# Editing a helical minibinder against an HPr family phosphocarrier protein

The target was an HPr family phosphocarrier protein from Propionibacteriaceae, possibly one domain of the full protein.

Target sequence: MMSRTVVVADPQGVHAMLVHELCQTADEYSSSVWILTQGNRSSLARAVELLALGIRSGTPVKVVADGIDEAEALAAVCALLEFAP

The starting design was a three-helix minibinder of 74 residues.

Starting sequence: MSFESEILAALHYLASSGDRELWEEFMRELEEAARAVREAKAAGSEGAAEVARRVERRLLDTFRKLQEKYRRRQ

The predicted pose of the binder on its target:
């Protein structure tokens, strides 16, 4: 299990298009991936619940990946969050 | 098959379709579903998970209609 904290770079925060990209990217890996922020948790397998967190631009979020390809999954998801489109 | 997997497949299908109207319609429904979940959680409802499952089911019903609409346009 690996984790990393990143700051959400997208000016619109974690909006529907970014949720789509996050969930599709995480689905390419066998590891489970989820996000922790402000005492809340959401799996990247659950697009509606992830979007419902209402994560805004500039928010620090902890990304957690657990599985055989956890290092690769973590890197890919964190890159989507910390680099602006 | 879990609802989570089906929603991801629906997003992929509509994103891959090239039909901007159908994609935008599904995005609006996704945003509305997320708002319903946020409202249930803010109200302190123990039923927030049940609200999430209900709105996900409705999203899949919407997807089926959009998918059929896409097929008719082919």
């Amino acid at each position: 299990m690996m984790s990393r904290t990143v700051v959400v770079a997208d000016p619109q925060g974690v909006h529907a298009m970014l949720v789509h990209e996050l969930c599709q990217t995480a689905d390419e890996y066998s590891s489970s991936v989820w996000i922790l922020t402000q005492g809340n948790r959401s799996s990247l397998a659950r697009a509606v619940e992830l979007l419902a967190l209402g994560i805004r631009s500039g928010t620090p979020v902890k990304v957690v990946a657990d599985g055989i390809d956890e290092a690769e999954a973590l890197a890919a998801v964190c890159a989507l969050l910390e680099f602006a489109p | 098959m879990s609802f989570e997997s089906e929603i991801l497949a629906a997003l992929h299908y509509l994103a891959s379709s090239g039909d901007r109207e159908l994609w935008e319609e599904f995005m609006r429904e996704l945003e509305e579903a997320a708002r319903a979940v946020r409202e249930a959680k803010a109200a302190g409802s123990e039923g927030a998970a049940e609200v999430a499952r209900r709105v996900e089911r409705r999203l899949l019903d919407t997807f089926r209609k959009l998918q059929e609409k896409y097929r008719r346009r082919q």

The site on the target combined a helical stretch bearing A16, M17, V19, H20, C23 and Q24, loop residues A45 and R46, and a helix bearing A47, V48, E49, L51 and A52. All structures and outcomes described here were model predictions, not experimental results. Each candidate was made from the best design so far, the incumbent, and compared with it.

## I7->V

Binder I7, in helix 1, only grazed target A47 and V48. In the prediction, I7->V appeared detrimental to binding. Valine kept just a faint contact with A47, suggesting that the lost methyl group had helped fill the space there.

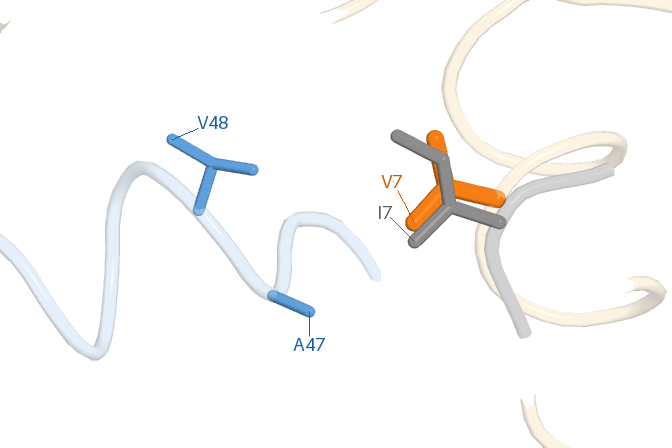
I7->V near target A47 and V48, with the old side chain gray, the new one orange and target residues blue. Each close-up shows one of several predicted models, with close polar atoms joined by dashes; some don't hold up in repeat predictions, and the text doesn't count them.

## L30->F/K41->R

Here L30->F/K41->R, both in helix 2, was examined. Binder L30 lay against target V48 and L51, while K41 had no lasting contact. Predicted binding was enhanced, and the candidate became the incumbent. F30 extended its reach to target A16, V19 and A47, and R41 formed a salt bridge with target E49. Fuller nonpolar coverage and charge pairing were both plausible causes, but could not be separated.

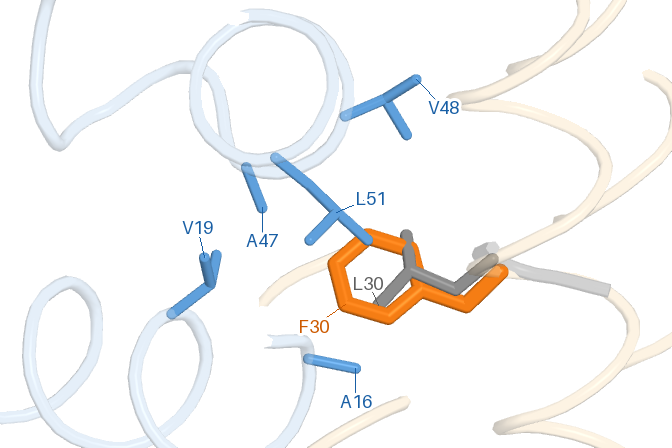
L30->F with target A16, V19, A47, V48 and L51.

## A34->L/L59->V

Binder A34, in helix 2, rested on target L51 and A52, and L59, in helix 3, brushed target V48. Modelled binding strength for A34->L/L59->V seemed far lower than for the incumbent. The binder could not be placed reliably. Leucine may have crowded a tight junction, or valine may have disturbed the helical bundle.

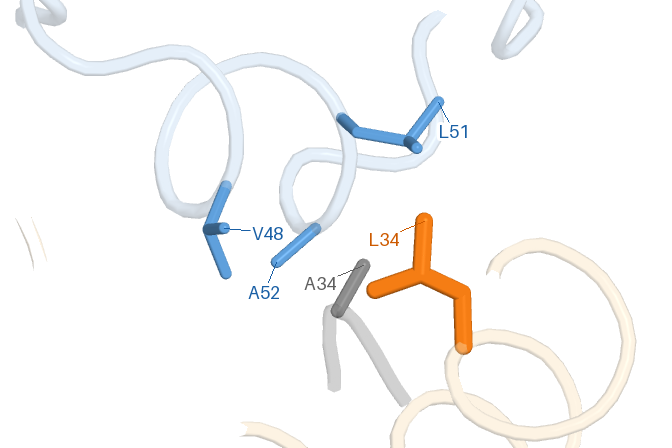
A34->L with target V48, L51 and A52.

## I7->F

I7->F put an aromatic ring where the binder's isoleucine had skimmed target A47 and V48. It appeared detrimental to predicted binding. F7 did settle against A47, but since smaller and larger replacements had both lost ground, the position probably depended on shape more than bulk.

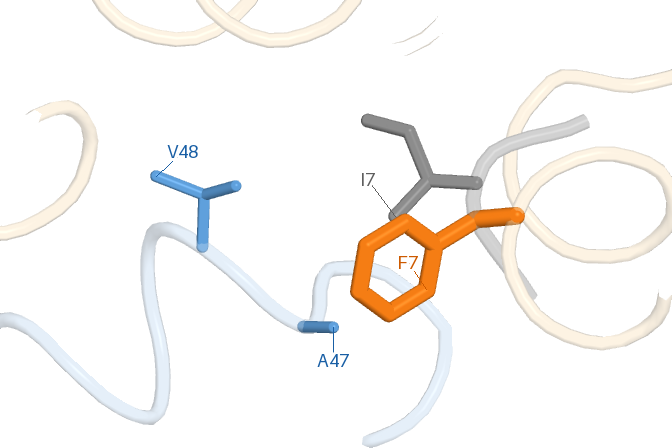
I7->F beside target A47 and V48.

## I7->V alongside F30 and R41

Here I7->V was examined in the newer background, where binder I7 still lightly touched target A47 and V48. Computed binding was diminished. Valine made no persistent target contact, consistent with its being too short.

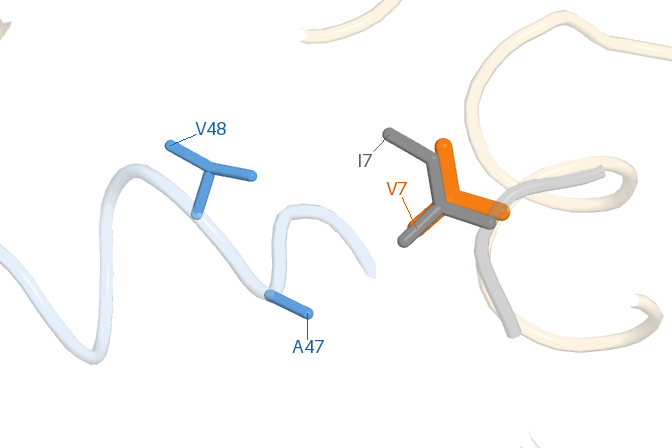
I7->V with target A47 and V48.

## M27->E

Binder M27, in helix 2, leaned on target A16. Predicted binding strength for the M27->E variant seemed higher than for the incumbent, which it replaced. E27 kept the A16 contact. Binder A15 now met target H20, W23 traded H20 for target A16, and E31 left A16, while binder R53 came near the like-charged target R46. Glutamate made no salt bridge with the target, so a resettling of the interface may have been responsible.

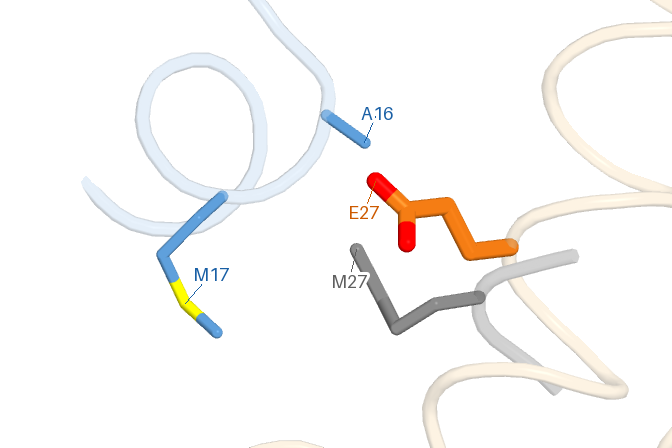
M27->E near target A16 and M17.

## V37->M

Binder V37, in helix 2, sat against target A52. V37->M appeared detrimental to modelled binding. Methionine additionally reached target V48 and E49, but binder A33 and A52 lost their respective contacts with those residues. The longer side chain seemed to have displaced its neighbours.

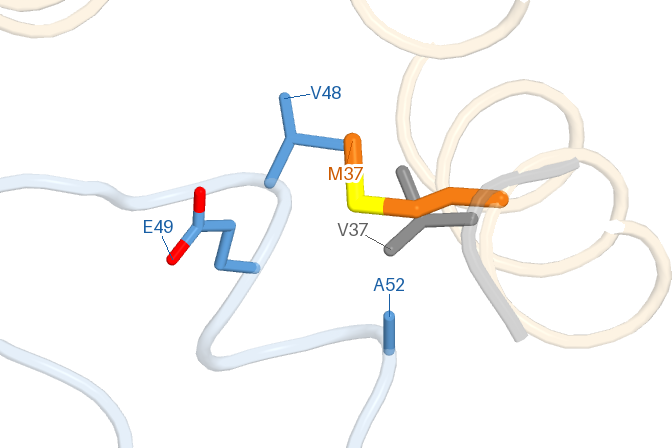
V37->M with target V48, E49 and A52.

## W23->S

Here W23->S, in helix 2, was examined. The binder's tryptophan covered target A16 and M17. Predicted binding was greatly diminished. Serine made no stable contact, and binder A15 and E27 parted from target H20 and A16, although binder H12 now hydrogen-bonded to target Q24. The large ring had probably supported this whole end of the interface.

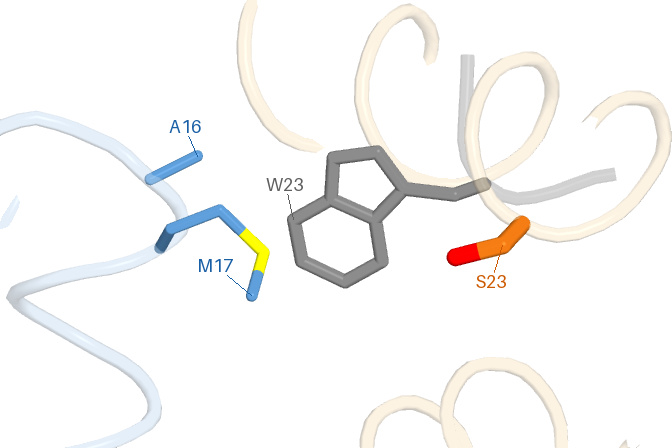
W23->S beside target A16 and M17.

## A52->L

The binder's A52, in helix 3, touched target E49. Computed binding strength for the A52->L variant seemed higher than for the incumbent, and the edit was carried forward. L52 contacted target V48 as well as E49, and binder E31 met target L51. Binder A33 left V48, and R53 drew away from target R46. Better burial of V48 and relief of charge repulsion may both have helped.

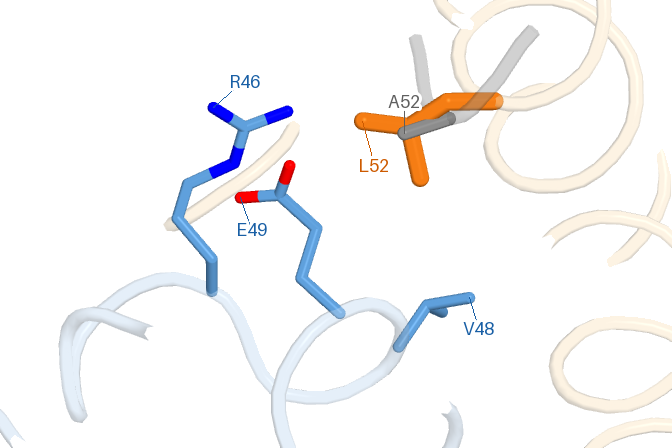
A52->L with target R46, V48 and E49.

## A15->G/R41->Q

Binder A15, in helix 1, lay against target H20, and R41 paired with target E49. A15->G/R41->Q appeared detrimental to predicted binding. Glycine hardly reached H20 and glutamine lost the salt bridge; new contacts elsewhere, including one between binder W23 and H20, did not compensate. Either edit could have been responsible, and glycine also tends to weaken helices.

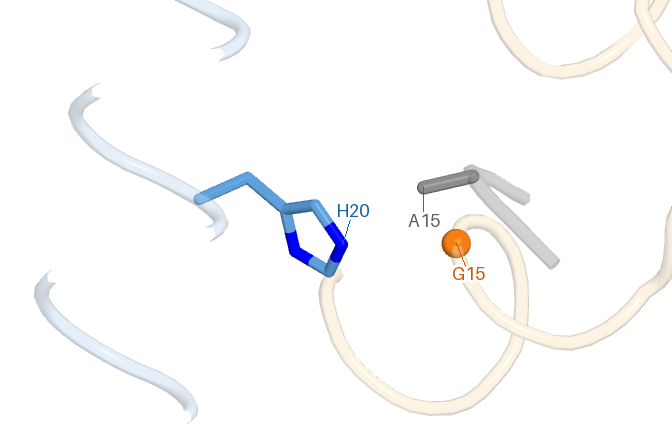
A15->G beside target H20.

## L11->K

Here L11->K, in helix 1, was examined. The binder's leucine pressed against target H20. Modelled binding was sharply diminished, and no dependable arrangement of the complex emerged. Lysine probably brought a charge into a space too enclosed to solvate it.

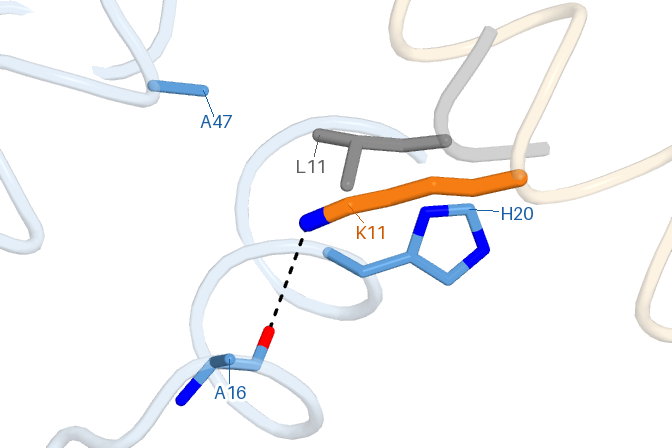
L11->K with target A16, H20 and A47.

## E56->P

Binder E56, in helix 3, formed a salt bridge with target R46 and touched target V48. Predicted binding strength for the E56->P variant seemed about level with the incumbent, which was retained. Proline lost both contacts and binder L52 left V48, while binder R38 gained contact with target A52. Given that proline also strains helices, the glutamate may have been contributing little.

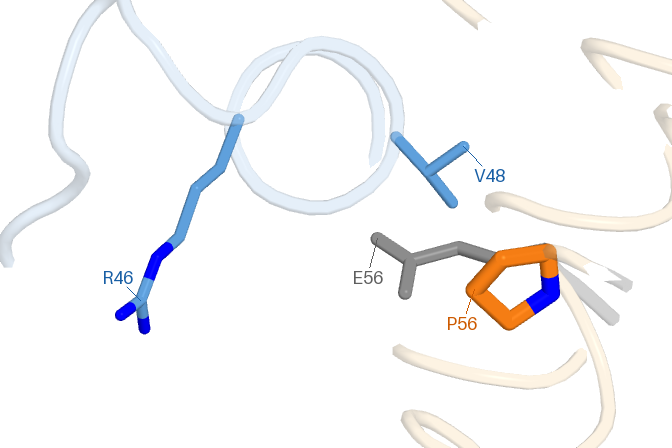
E56->P near target R46 and V48.

## H12->L/E31->L

Binder H12, in helix 1, rested against target Q24, and E31, in helix 2, against target L51. H12->L/E31->L appeared detrimental to computed binding. L31 maintained the L51 contact, whereas L12 only skimmed target H20 and Q24. Leucine may have suited the polar glutamine less well, though neither edit was tested alone.

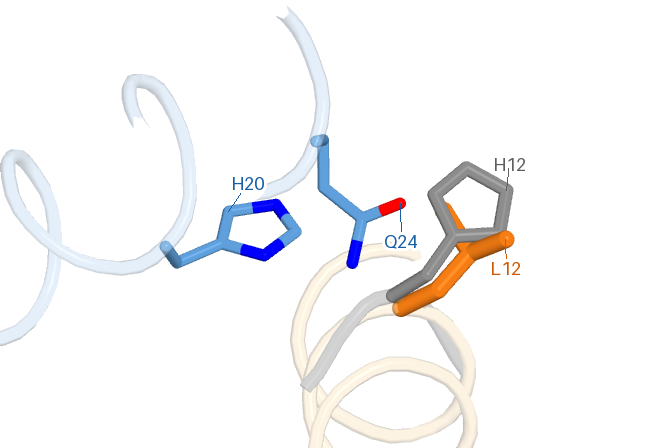
H12->L with target H20 and Q24.

## L59->V

Here L59->V was examined on its own. Binder L59 had only marginal contact with target V48. Predicted binding was greatly diminished. Valine still brushed V48, and binder R38 exchanged its hydrogen bond to the backbone of target A52 for simple contact. These small shifts hardly explained so large a loss; leucine may have been supporting the binder's own core.

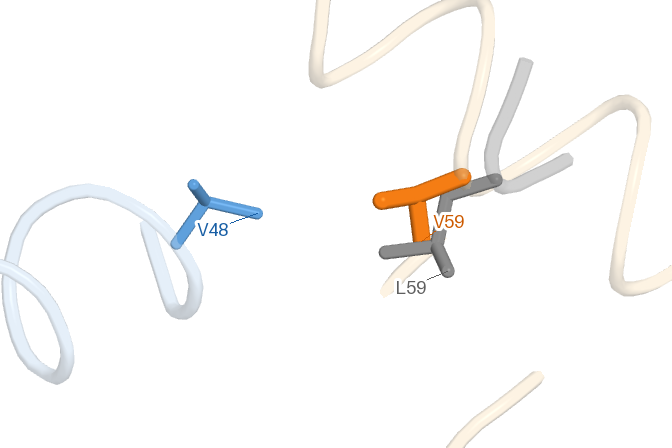
L59->V near target V48.

## L11->I

Binder L11 lay against target H20. Modelled binding strength for its isomeric replacement, L11->I, seemed lower than for the incumbent. Isoleucine preserved the contact, so the contacts offered no explanation. Branching next to the backbone may have fitted the space or the helix less well.

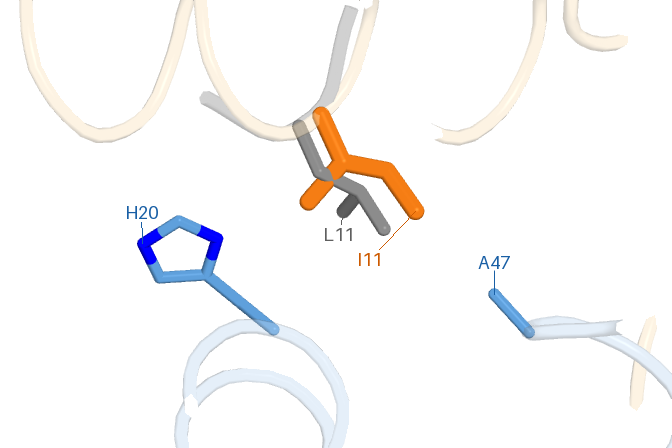
L11->I with target H20 and A47.

## A34->V

Binder A34 nestled against target L51 and A52. A34->V appeared severely detrimental to predicted binding. The binder's position became uncertain, as it had in the candidate containing leucine here, suggesting room for little more than a methyl group.

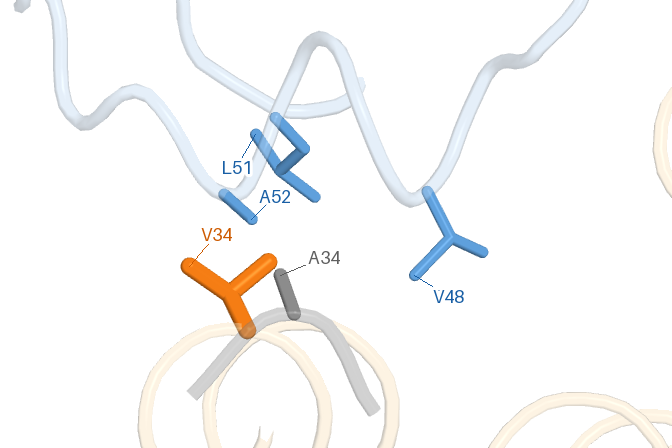
A34->V with target V48, L51 and A52.

## E4->L

Here E4->L, in helix 1, was examined. The binder's glutamate lay along target R46 and formed a salt bridge with it. Computed binding was strongly diminished. Leucine still touched R46, and binder H12 and R38 gained contacts with target H20 and A52. A nonpolar side chain was probably a poor neighbour for the arginine's charge.

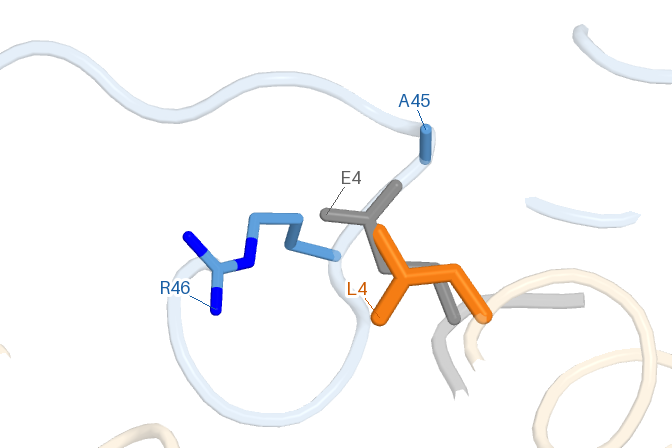
E4->L beside target A45 and R46.

## E31->D/A34->P

In helix 2, binder E31 touched target L51, and A34 touched both L51 and target A52. Predicted binding strength for E31->D/A34->P seemed far lower than for the incumbent, and no trustworthy placement was found. Proline may have distorted the helix at a close junction, although aspartate, itself a weak helix former, could have contributed.

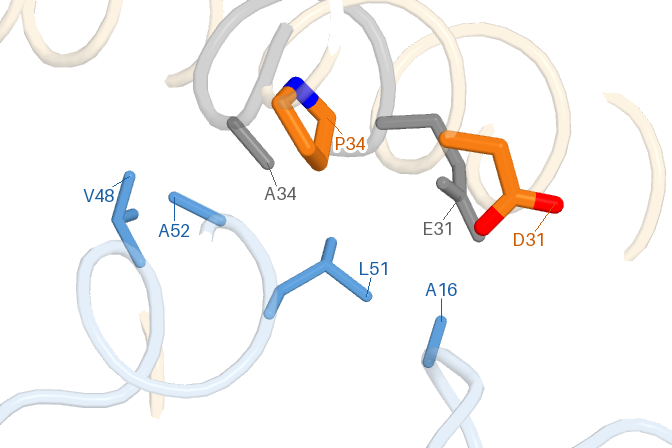
E31->D/A34->P with target A16, V48, L51 and A52.

## E4->D/E56->L

Binder E4 and E56 both formed salt bridges with target R46, and E56 also touched target V48. E4->D/E56->L appeared beneficial to predicted binding, and the candidate became the incumbent. D4 stayed against R46 without a salt bridge and lay near the like-charged target E49, while L56 rested on V48. Binder L8 gained target A45, but W23, E31 and L52 lost target A16, L51 and V48, respectively.

Leucine plausibly suited V48 better than glutamate had, though neither edit could be credited alone. Since D4 was tolerated in this pair, the earlier E4->L result may have reflected lost negative charge or polarity more than a specific salt bridge.

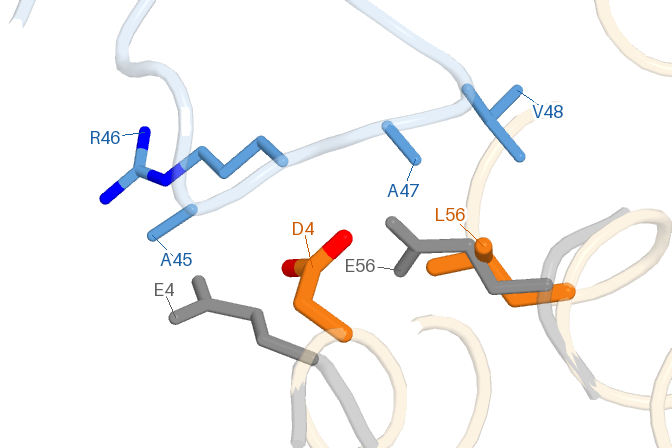
E4->D/E56->L with target A45, R46, A47 and V48.

## The resulting design

The best design overall carried E4->D/M27->E/L30->F/K41->R/A52->L/E56->L. Its predicted binding was far better than that of the starting design, and its interface was modelled with confidence.

Final sequence: MSFDSEILAALHYLASSGDRELWEEFEREFEEAARAVREARAAGSEGAAEVLRRVLRRLLDTFRKLQEKYRRRQ

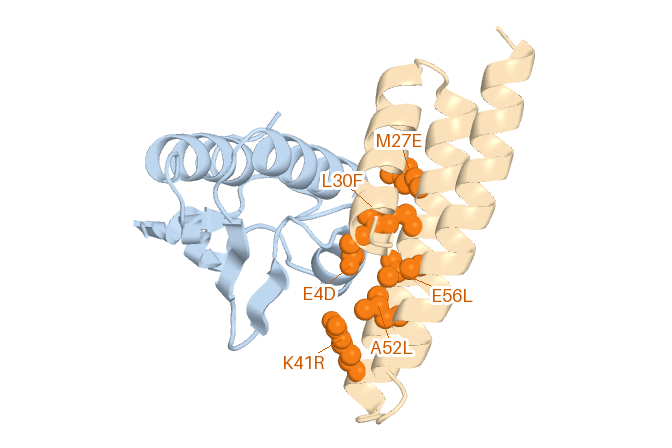
The whole final complex, with the target pale blue, the binder pale orange and side chains differing from the start as orange spheres.

## What the predictions favored

The predictions favored nonpolar coverage of the target's patch around V48 and L51. Binder F30 spanned its centre, with leucines at binder positions 52 and 56 beside target E49 and V48. Against target A52, the binder did best with a small A34 and a compact V37. Around target A16, M17 and H20, the preferred binder residues were a large aromatic W23, glutamate at 27 and leucine at 11.

At the polar margins, the favored design placed an acidic residue at binder position 4 near target R46, R41 opposite target E49 and H12 against target Q24, although the evidence for the latter two came from paired edits.

The predictions argued against enlarging binder A34, shrinking W23, putting lysine at 11 or leucine at 4, and replacing I7 or L59 merely because they made little contact with the target. Added contacts did not by themselves improve predicted binding; the shape and chemistry of each side chain seemed to matter more.